# Mutating a minibinder against a DNA-binding helix-turn-helix protein

Target, a DNA-binding helix-turn-helix protein from Eubacteriales: MVREKYKSFYARKKKQSAERAYIMEKQKKTWNKIIGENIRRLRISHNETQAELGESIGYGSTTIANYESGERLPDLITAYAIAQRYHVEMEKLMEEDFTNREYKEN

Starting binder: MNKELMKKVVEELKENKEYKEKQKKLEGKGQGNEPLYILLEAVEHVKSEEDIDEFEKIALEAVKKEYGNPSEDLLEAIKILLKTFKEEFKKQ

Folding the sequences together gives this model.
Amino acid sequence: MVREKYKSFYARKKKQSAERAYIMEKQKKTWNKIIGENIRRLRISHNETQAELGESIGYGSTTIANYESGERLPDLITAYAIAQRYHVEMEKLMEEDFTNREYKEN
Amino acid sequence: MNKELMKKVVEELKENKEYKEKQKKLEGKGQGNEPLYILLEAVEHVKSEEDIDEFEKIALEAVKKEYGNPSEDLLEAIKILLKTFKEEFKKQ
Repeated sequence: MVREKYKSFYARKKKQSAERAYIMEKQKKTWNKIIGENIRRLRISHNETQAELGESIGYGSTTIANYESGERLPDLITAYAIAQRYHVEMEKLMEEDFTNREYKEN
Repeated sequence: MNKELMKKVVEELKENKEYKEKQKKLEGKGQGNEPLYILLEAVEHVKSEEDIDEFEKIALEAVKKEYGNPSEDLLEAIKILLKTFKEEFKKQ
């Protein structure tokens, strides 16, 4: 269910490029929210501050805060590093409800 | 989502010197997160090897429209990413 609302985007190969760009931007906002929430919950569950996570991967706490709020998406190498730090597979960062199932008290 | 495909593509890209050089330049231009969006959409929606070329065309058009004048480093990073994706897709 999580990904079903995105599937129609590319099924229509003849759609105009402007319409495709609009749909892609809406999906970006969804990705930012999912990944940011998962990063935040993983960090909190490991008892780390945003500054501690940032230091471990070469960024400041403001950058981590922007990832967690969904303001900004990490690049793919950075996302991989965050997943490795918390011992999860990278695709788990992209799963809606991943951290809710494992961290009920958050 | 095709979890193994995404993992293998990212593992190849983090070892790709040309990709890493482009990624560093993209950070300085505020374009560094775009390749992850494209990978996520590719993993979600590409169903056959034939679709990869059409997906690339769509992705490049969308990026040009969104940024108006995207850097050549971004366009090249996207091409490296989708070439890697195609190579890993074939191993499936």

Every structure and binding outcome here comes from computation, and none from measurement.

## Round 1: Val43 to Tyr

Problem: Binder Val43, in helix 3, has no steady target contact. Is mutating it to Tyr positive, negative or null for predicted affinity?

Solution: Null, most likely. The ring reaches target Glu91 and Met94, but the pose shifts and binder Leu36 loses Met94. Gains and losses appear to cancel, and the starting design remains the baseline.

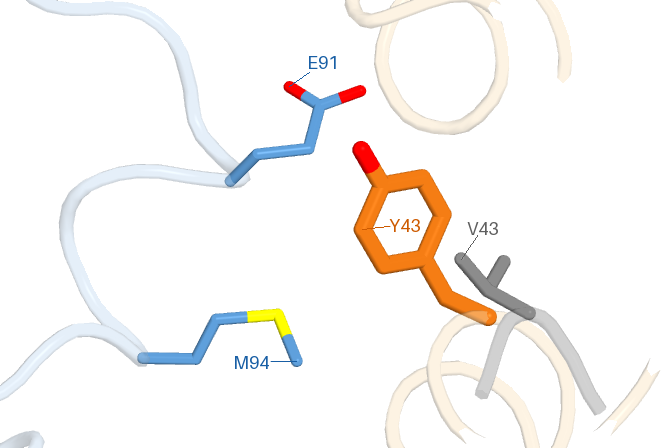
Val43 to Tyr near target Glu91 and Met94, with the old side chain gray, the new one orange and target residues blue. Only one of the repeated predictions is pictured each time, with dashes for its possible hydrogen bonds; the text follows the consensus of the predictions, so the two can differ.

## Round 2: Gln23 to Asn

Problem: Binder Gln23, in helix 2, rests against target Asp75. Relative to the baseline, would Asn be expected to raise or lower binding?

Solution: Neither; binding would likely stay unchanged. The shorter amide keeps Asp75 and adds target Ile77, so either length seems to fit. The baseline keeps Gln.

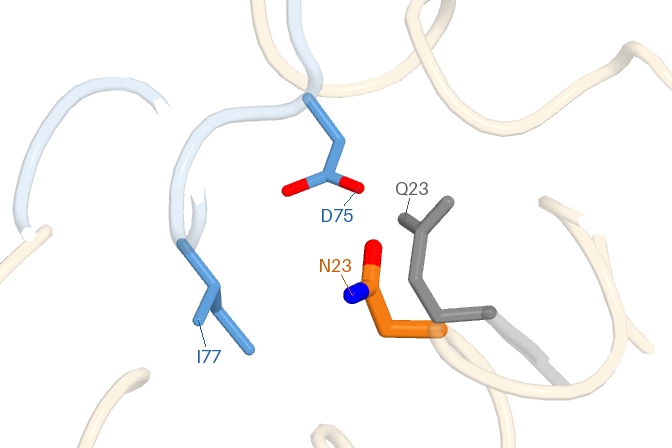
Gln23 to Asn, with target Asp75 and Ile77.

## Round 3: Leu40 to Gln

Problem: Binder Leu40, in helix 3, sits against target Trp31 and Met94. Would the Gln variant be a stronger or weaker candidate?

Solution: Much weaker, the prediction suggests, and no reliable binding pose emerges. A polar amide probably gives up water in this greasy patch without finding hydrogen-bond partners. Leu stays.

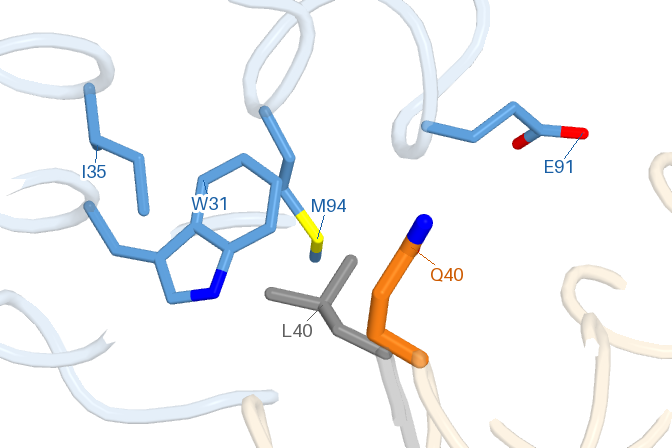
Leu40 to Gln, with target Trp31, Ile35, Glu91 and Met94.

## Round 4: Glu54 to Leu

Problem: Binder Glu54, in helix 4, makes no lasting contact with the target. How does Leu rate for predicted affinity?

Solution: Negative, most likely, so Glu stays. Leu finds no steady partner either, which leaves the drop unexplained by contacts.

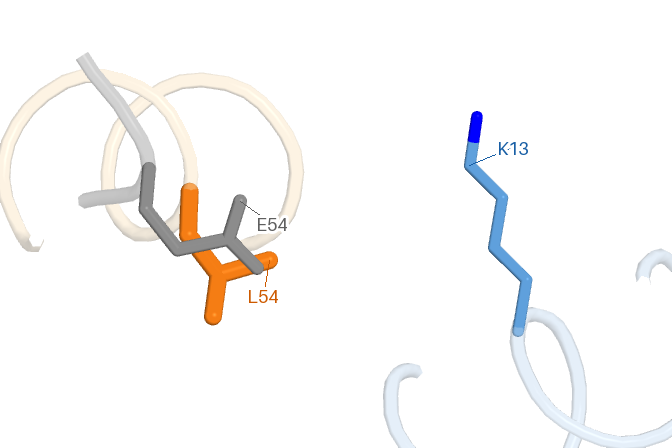
Glu54 to Leu, with target Lys13.

## Round 5: Tyr37 to Ile

Problem: Binder Tyr37, in helix 3, touches target Lys28, Asn32 and Leu73 and hydrogen-bonds to Asn32. Would Ile be expected to raise or lower binding?

Solution: Lower it, most likely. Ile only grazes target Met24, Trp31 and Met94, and binder Tyr19 loses target Leu76 as the pose shifts. Hydrophobicity alone apparently cannot replace the ring's reach and its hydroxyl, so Tyr stays.

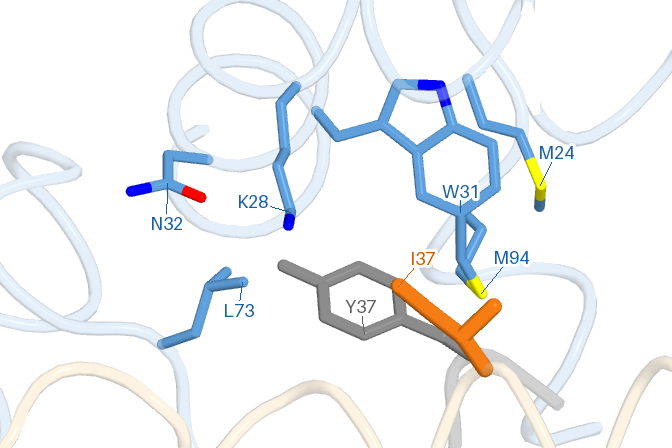
Tyr37 to Ile, with target Met24, Lys28, Trp31, Asn32, Leu73 and Met94.

## Round 6: Asn33 to Ile

Problem: Binder Asn33, in helix 3, leans on Leu73 in a target loop. Would Ile make a stronger or weaker candidate?

Solution: Weaker, by prediction, and the mutation is dropped. Ile still meets Leu73, but the pose moves, and binder Val10, Lys14 and Tyr19 lose target Met90, Tyr80 and Leu76, respectively. New contacts from binder Lys3 and Lys7 do not appear to compensate. A branched, nonpolar side chain may sit awkwardly against this loop.

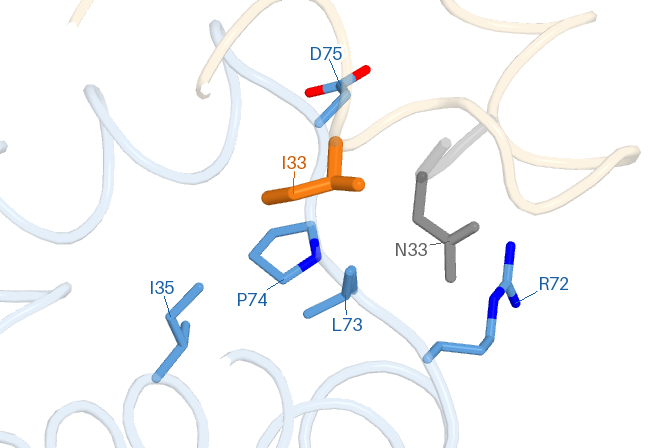
Asn33 to Ile, with target Ile35 and the loop from Arg72 to Asp75.

## Round 7: Tyr37 to Lys

Problem: Binder Tyr37 lies against target Lys28 and Leu73 and hydrogen-bonds to Asn32. Rate Lys here for predicted affinity.

Solution: Strongly negative, most likely, with no trustworthy pose. Like Ile, Lys lacks the ring and hydroxyl, and it may also be repelled by target Lys28. Tyr is retained.

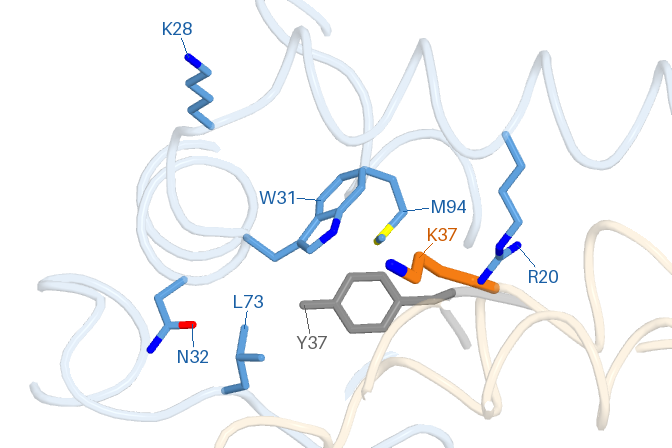
Tyr37 to Lys, with target Lys28, Trp31, Asn32 and Leu73 among the neighbors.

## Round 8: Lys3 to Tyr

Problem: Binder Lys3, in the N-terminal loop, touches target Glu91 and forms a salt bridge with Glu95. Would Tyr be expected to raise or lower binding?

Solution: Neither, most likely. Tyr contacts target Glu91 and Met94, while the salt bridge goes and binder Leu36 loses Met94. The trade looks even, and Lys stays.

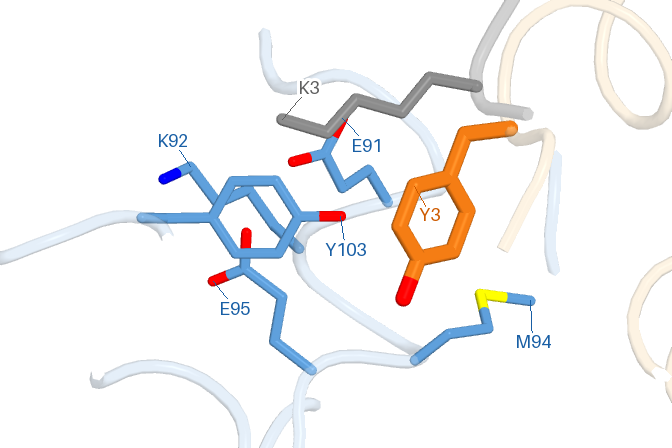
Lys3 to Tyr, with target Glu91, Met94 and Glu95 among the neighbors.

## Round 9: Glu54 to Ile

Problem: Binder Glu54, in helix 4, has no regular target partner. Would the Ile variant be a stronger or weaker candidate?

Solution: Weaker, as modelled, even though Ile reaches target Lys13. Since Leu also fares worse, the loss of charge or a greasy group left exposed may be responsible. Glu remains.

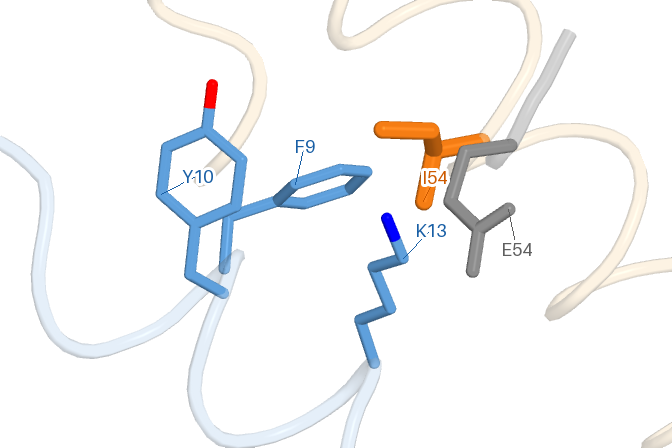
Glu54 to Ile, with target Phe9, Tyr10 and Lys13.

## Round 10: Glu41 to Val

Problem: Binder Glu41, in helix 3, just brushes target Gln27 and Trp31. Is Val positive, negative or null for predicted affinity?

Solution: Negative, most likely. Val meets target Tyr6 in a shifted pose that separates binder Tyr19 from target Leu76. Val's weak preference for helices might contribute, and the baseline keeps Glu.

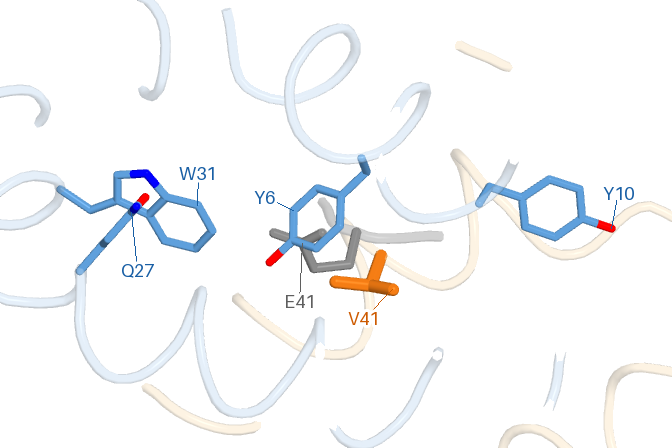
Glu41 to Val, with target Tyr6, Tyr10, Gln27 and Trp31.

## Round 11: Asn33 to Gln

Problem: Binder Asn33 contacts target Leu73 from helix 3. Relative to the baseline, would Gln be expected to raise or lower binding?

Solution: Raise it, most likely, and Gln33 enters the baseline. Its partner is still Leu73, so contacts do not explain the gain. Gln favors helices more than Asn does and, unlike Ile, keeps a flexible, polar side chain beside the target loop.

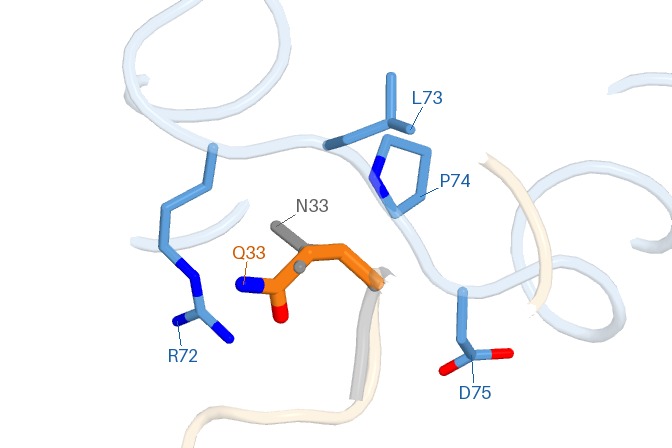
Asn33 to Gln, with target Arg72, Leu73, Pro74 and Asp75.

## Round 12: Lys7 to Thr

Problem: Binder Lys7, in helix 1, forms a salt bridge with target Glu89. Would the Thr variant be a stronger or weaker candidate?

Solution: Stronger, the model suggests, and Thr7 is carried forward. It nestles against target Tyr80 and hydrogen-bonds to Glu89, Glu91 and the Met90 backbone. The backbone at binder Leu5 and Met6 also bonds to Glu91.

A short side chain probably lets the helix settle closer. That seems to outweigh binder Lys3 losing its target contacts and binder Glu4 approaching the like-charged Glu89.

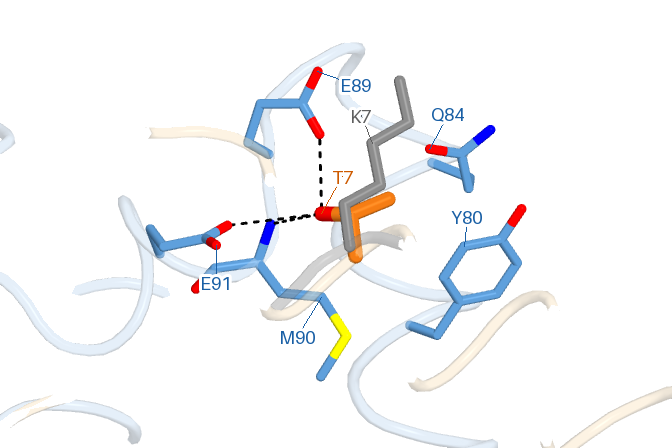
Lys7 to Thr, with the old binder laid onto the new pose beside target Tyr80, Gln84, Glu89, Met90 and Glu91.

## Round 13: Glu4 to Ser

Problem: Binder Glu4, in the N-terminal loop, touches target Glu89, bringing like charges together. Rate Ser for predicted affinity.

Solution: Null, most likely. Ser hydrogen-bonds to target Glu89 and Glu91, but the pose shifts and binder Leu5 loses its backbone bond to Glu91. Water may already soften the repulsion, leaving little to gain. Glu stays.

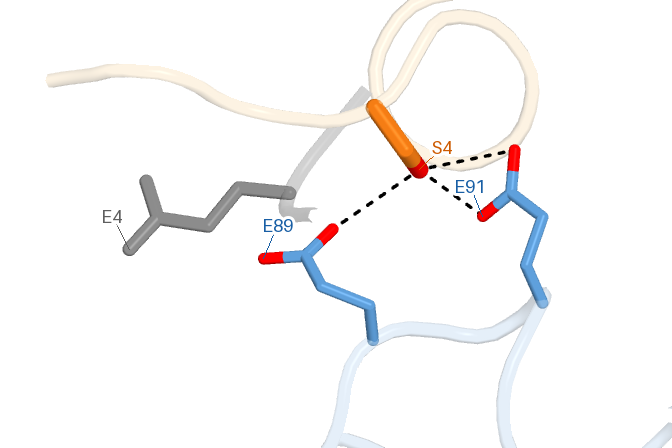
Glu4 to Ser, with target Glu89 and Glu91.

## Round 14: Glu34 to His

Problem: Binder Glu34, in helix 3, makes a salt bridge with target Lys28. Would His be expected to raise or lower binding?

Solution: Lower it, most likely. His, usually uncharged, makes only glancing contact with Lys28. The charge pair appears useful, and Glu is kept.

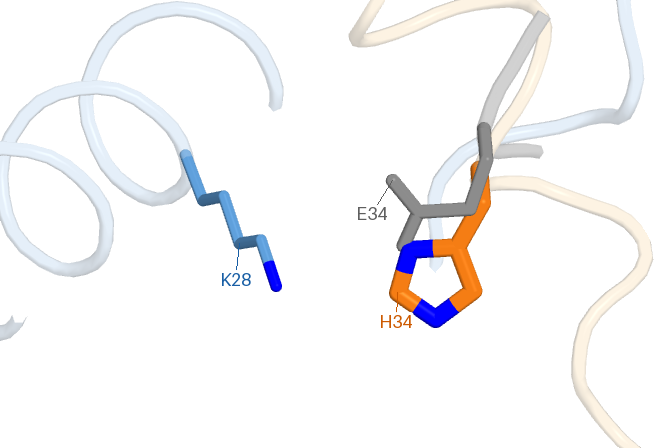
Glu34 to His, with target Lys28.

## Round 15: Met6 to Phe

Problem: Binder Met6, in helix 1, lies against target Met90, Glu91 and Met94, with its backbone hydrogen-bonded to Glu91. Would Phe make a stronger or weaker candidate?

Solution: Weaker, by prediction, so Met stays. Phe keeps the same neighbors, but the pose shifts. Binder Leu5 and position 6 lose their backbone bonds to Glu91, and binder Thr7 loses its bond to Met90. Although binder Lys3 regains its salt bridge, the rigid ring probably disrupts a fit that flexible Met allows.

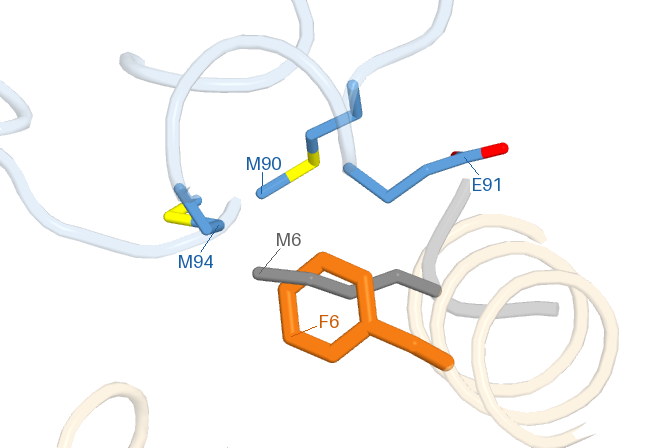
Met6 to Phe, with target Met90, Glu91 and Met94.

## Round 16: Leu13 to Lys

Problem: Binder Leu13, in helix 1, makes only light contact with target Leu76 in the baseline. How does Lys rate for predicted affinity?

Solution: Strongly negative, most likely, and no dependable pose results. A charge beside hydrophobic Leu76 may be costly, or Leu13 may support the binder's own core. Leu stays.

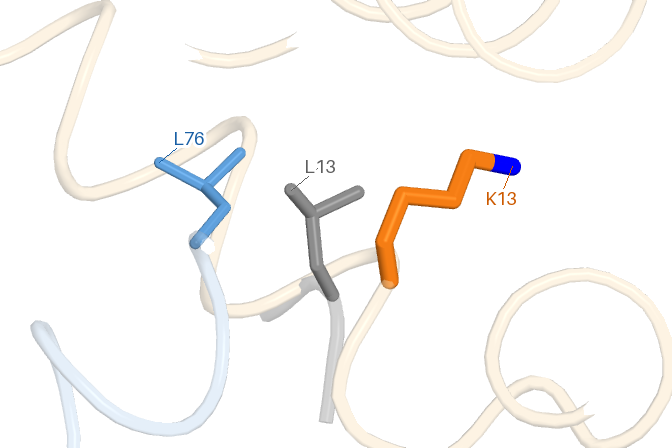
Leu13 to Lys, with target Leu76.

## Round 17: Leu36 to Phe

Problem: Binder Leu36, in helix 3, touches target Leu73 and Leu76. Would Phe be expected to raise or lower binding?

Solution: Raise it, most likely, and Phe36 joins the baseline. The ring keeps both leucines and reaches target Ile35, Ala79 and Met90, apparently filling a hydrophobic pocket that Leu leaves partly empty. Binder Val10 also gains target Ile77, and binder Glu27 forms a salt bridge with target Arg72.

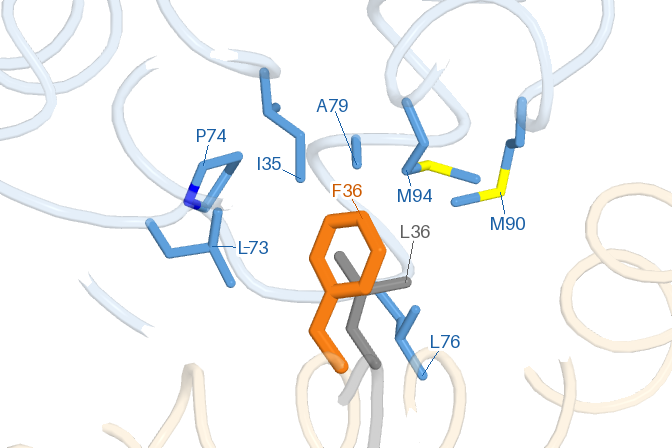
Leu36 to Phe, with target Ile35, Leu73, Pro74, Leu76, Ala79, Met90 and Met94.

## The final design

The best design combines Asn33 to Gln, Lys7 to Thr and Leu36 to Phe. It is predicted to bind far better than the start, with a confidently modelled interface.

Final binder: MNKELMTKVVEELKENKEYKEKQKKLEGKGQGQEPFYILLEAVEHVKSEEDIDEFEKIALEAVKKEYGNPSEDLLEAIKILLKTFKEEFKKQ

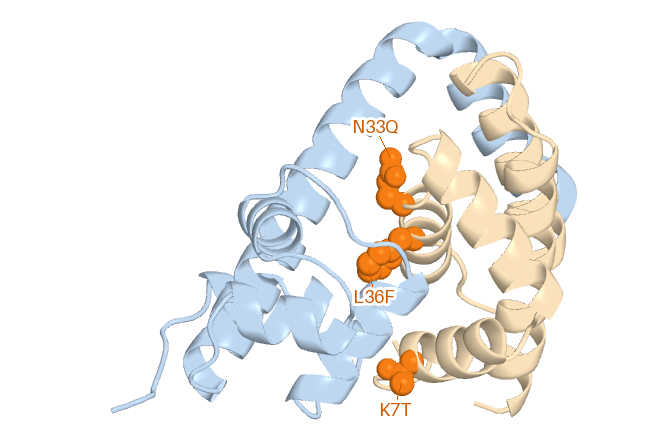
The whole final complex, with the target pale blue, the binder pale orange and the mutated side chains as orange spheres.

## What this target wants

The predictions favor a hydrophobic center supplied by binder helices 1 and 3. Binder position 36 benefits from an aromatic ring among target Ile35, Leu73, Leu76, Ala79 and Met90. Binder Leu40 suits target Trp31 and Met94, and binder Tyr37 offers both a ring and a hydrogen bond to target Asn32. In helix 1, flexible Met6 and nonpolar Leu13 are preferred, while the untested Val10 covers target Leu76, Ile77, Tyr80 and Met90.

Around that center, the models favor well-placed polar groups: a short hydroxyl side chain at binder position 7 for target Glu89 and the Met90 backbone, Gln at 33 beside target Leu73, and an acid at 34 opposite target Lys28.

They disfavor Lys at binder positions 13 and 37, Gln at 40, Phe at 6, Ile at 33 and 37, and the aliphatic replacements tried for Glu41 and Glu54. New contacts at binder positions 3, 4, 23 and 43 bring no clear predicted gain, so a mutation is best judged by its effect on the whole interface.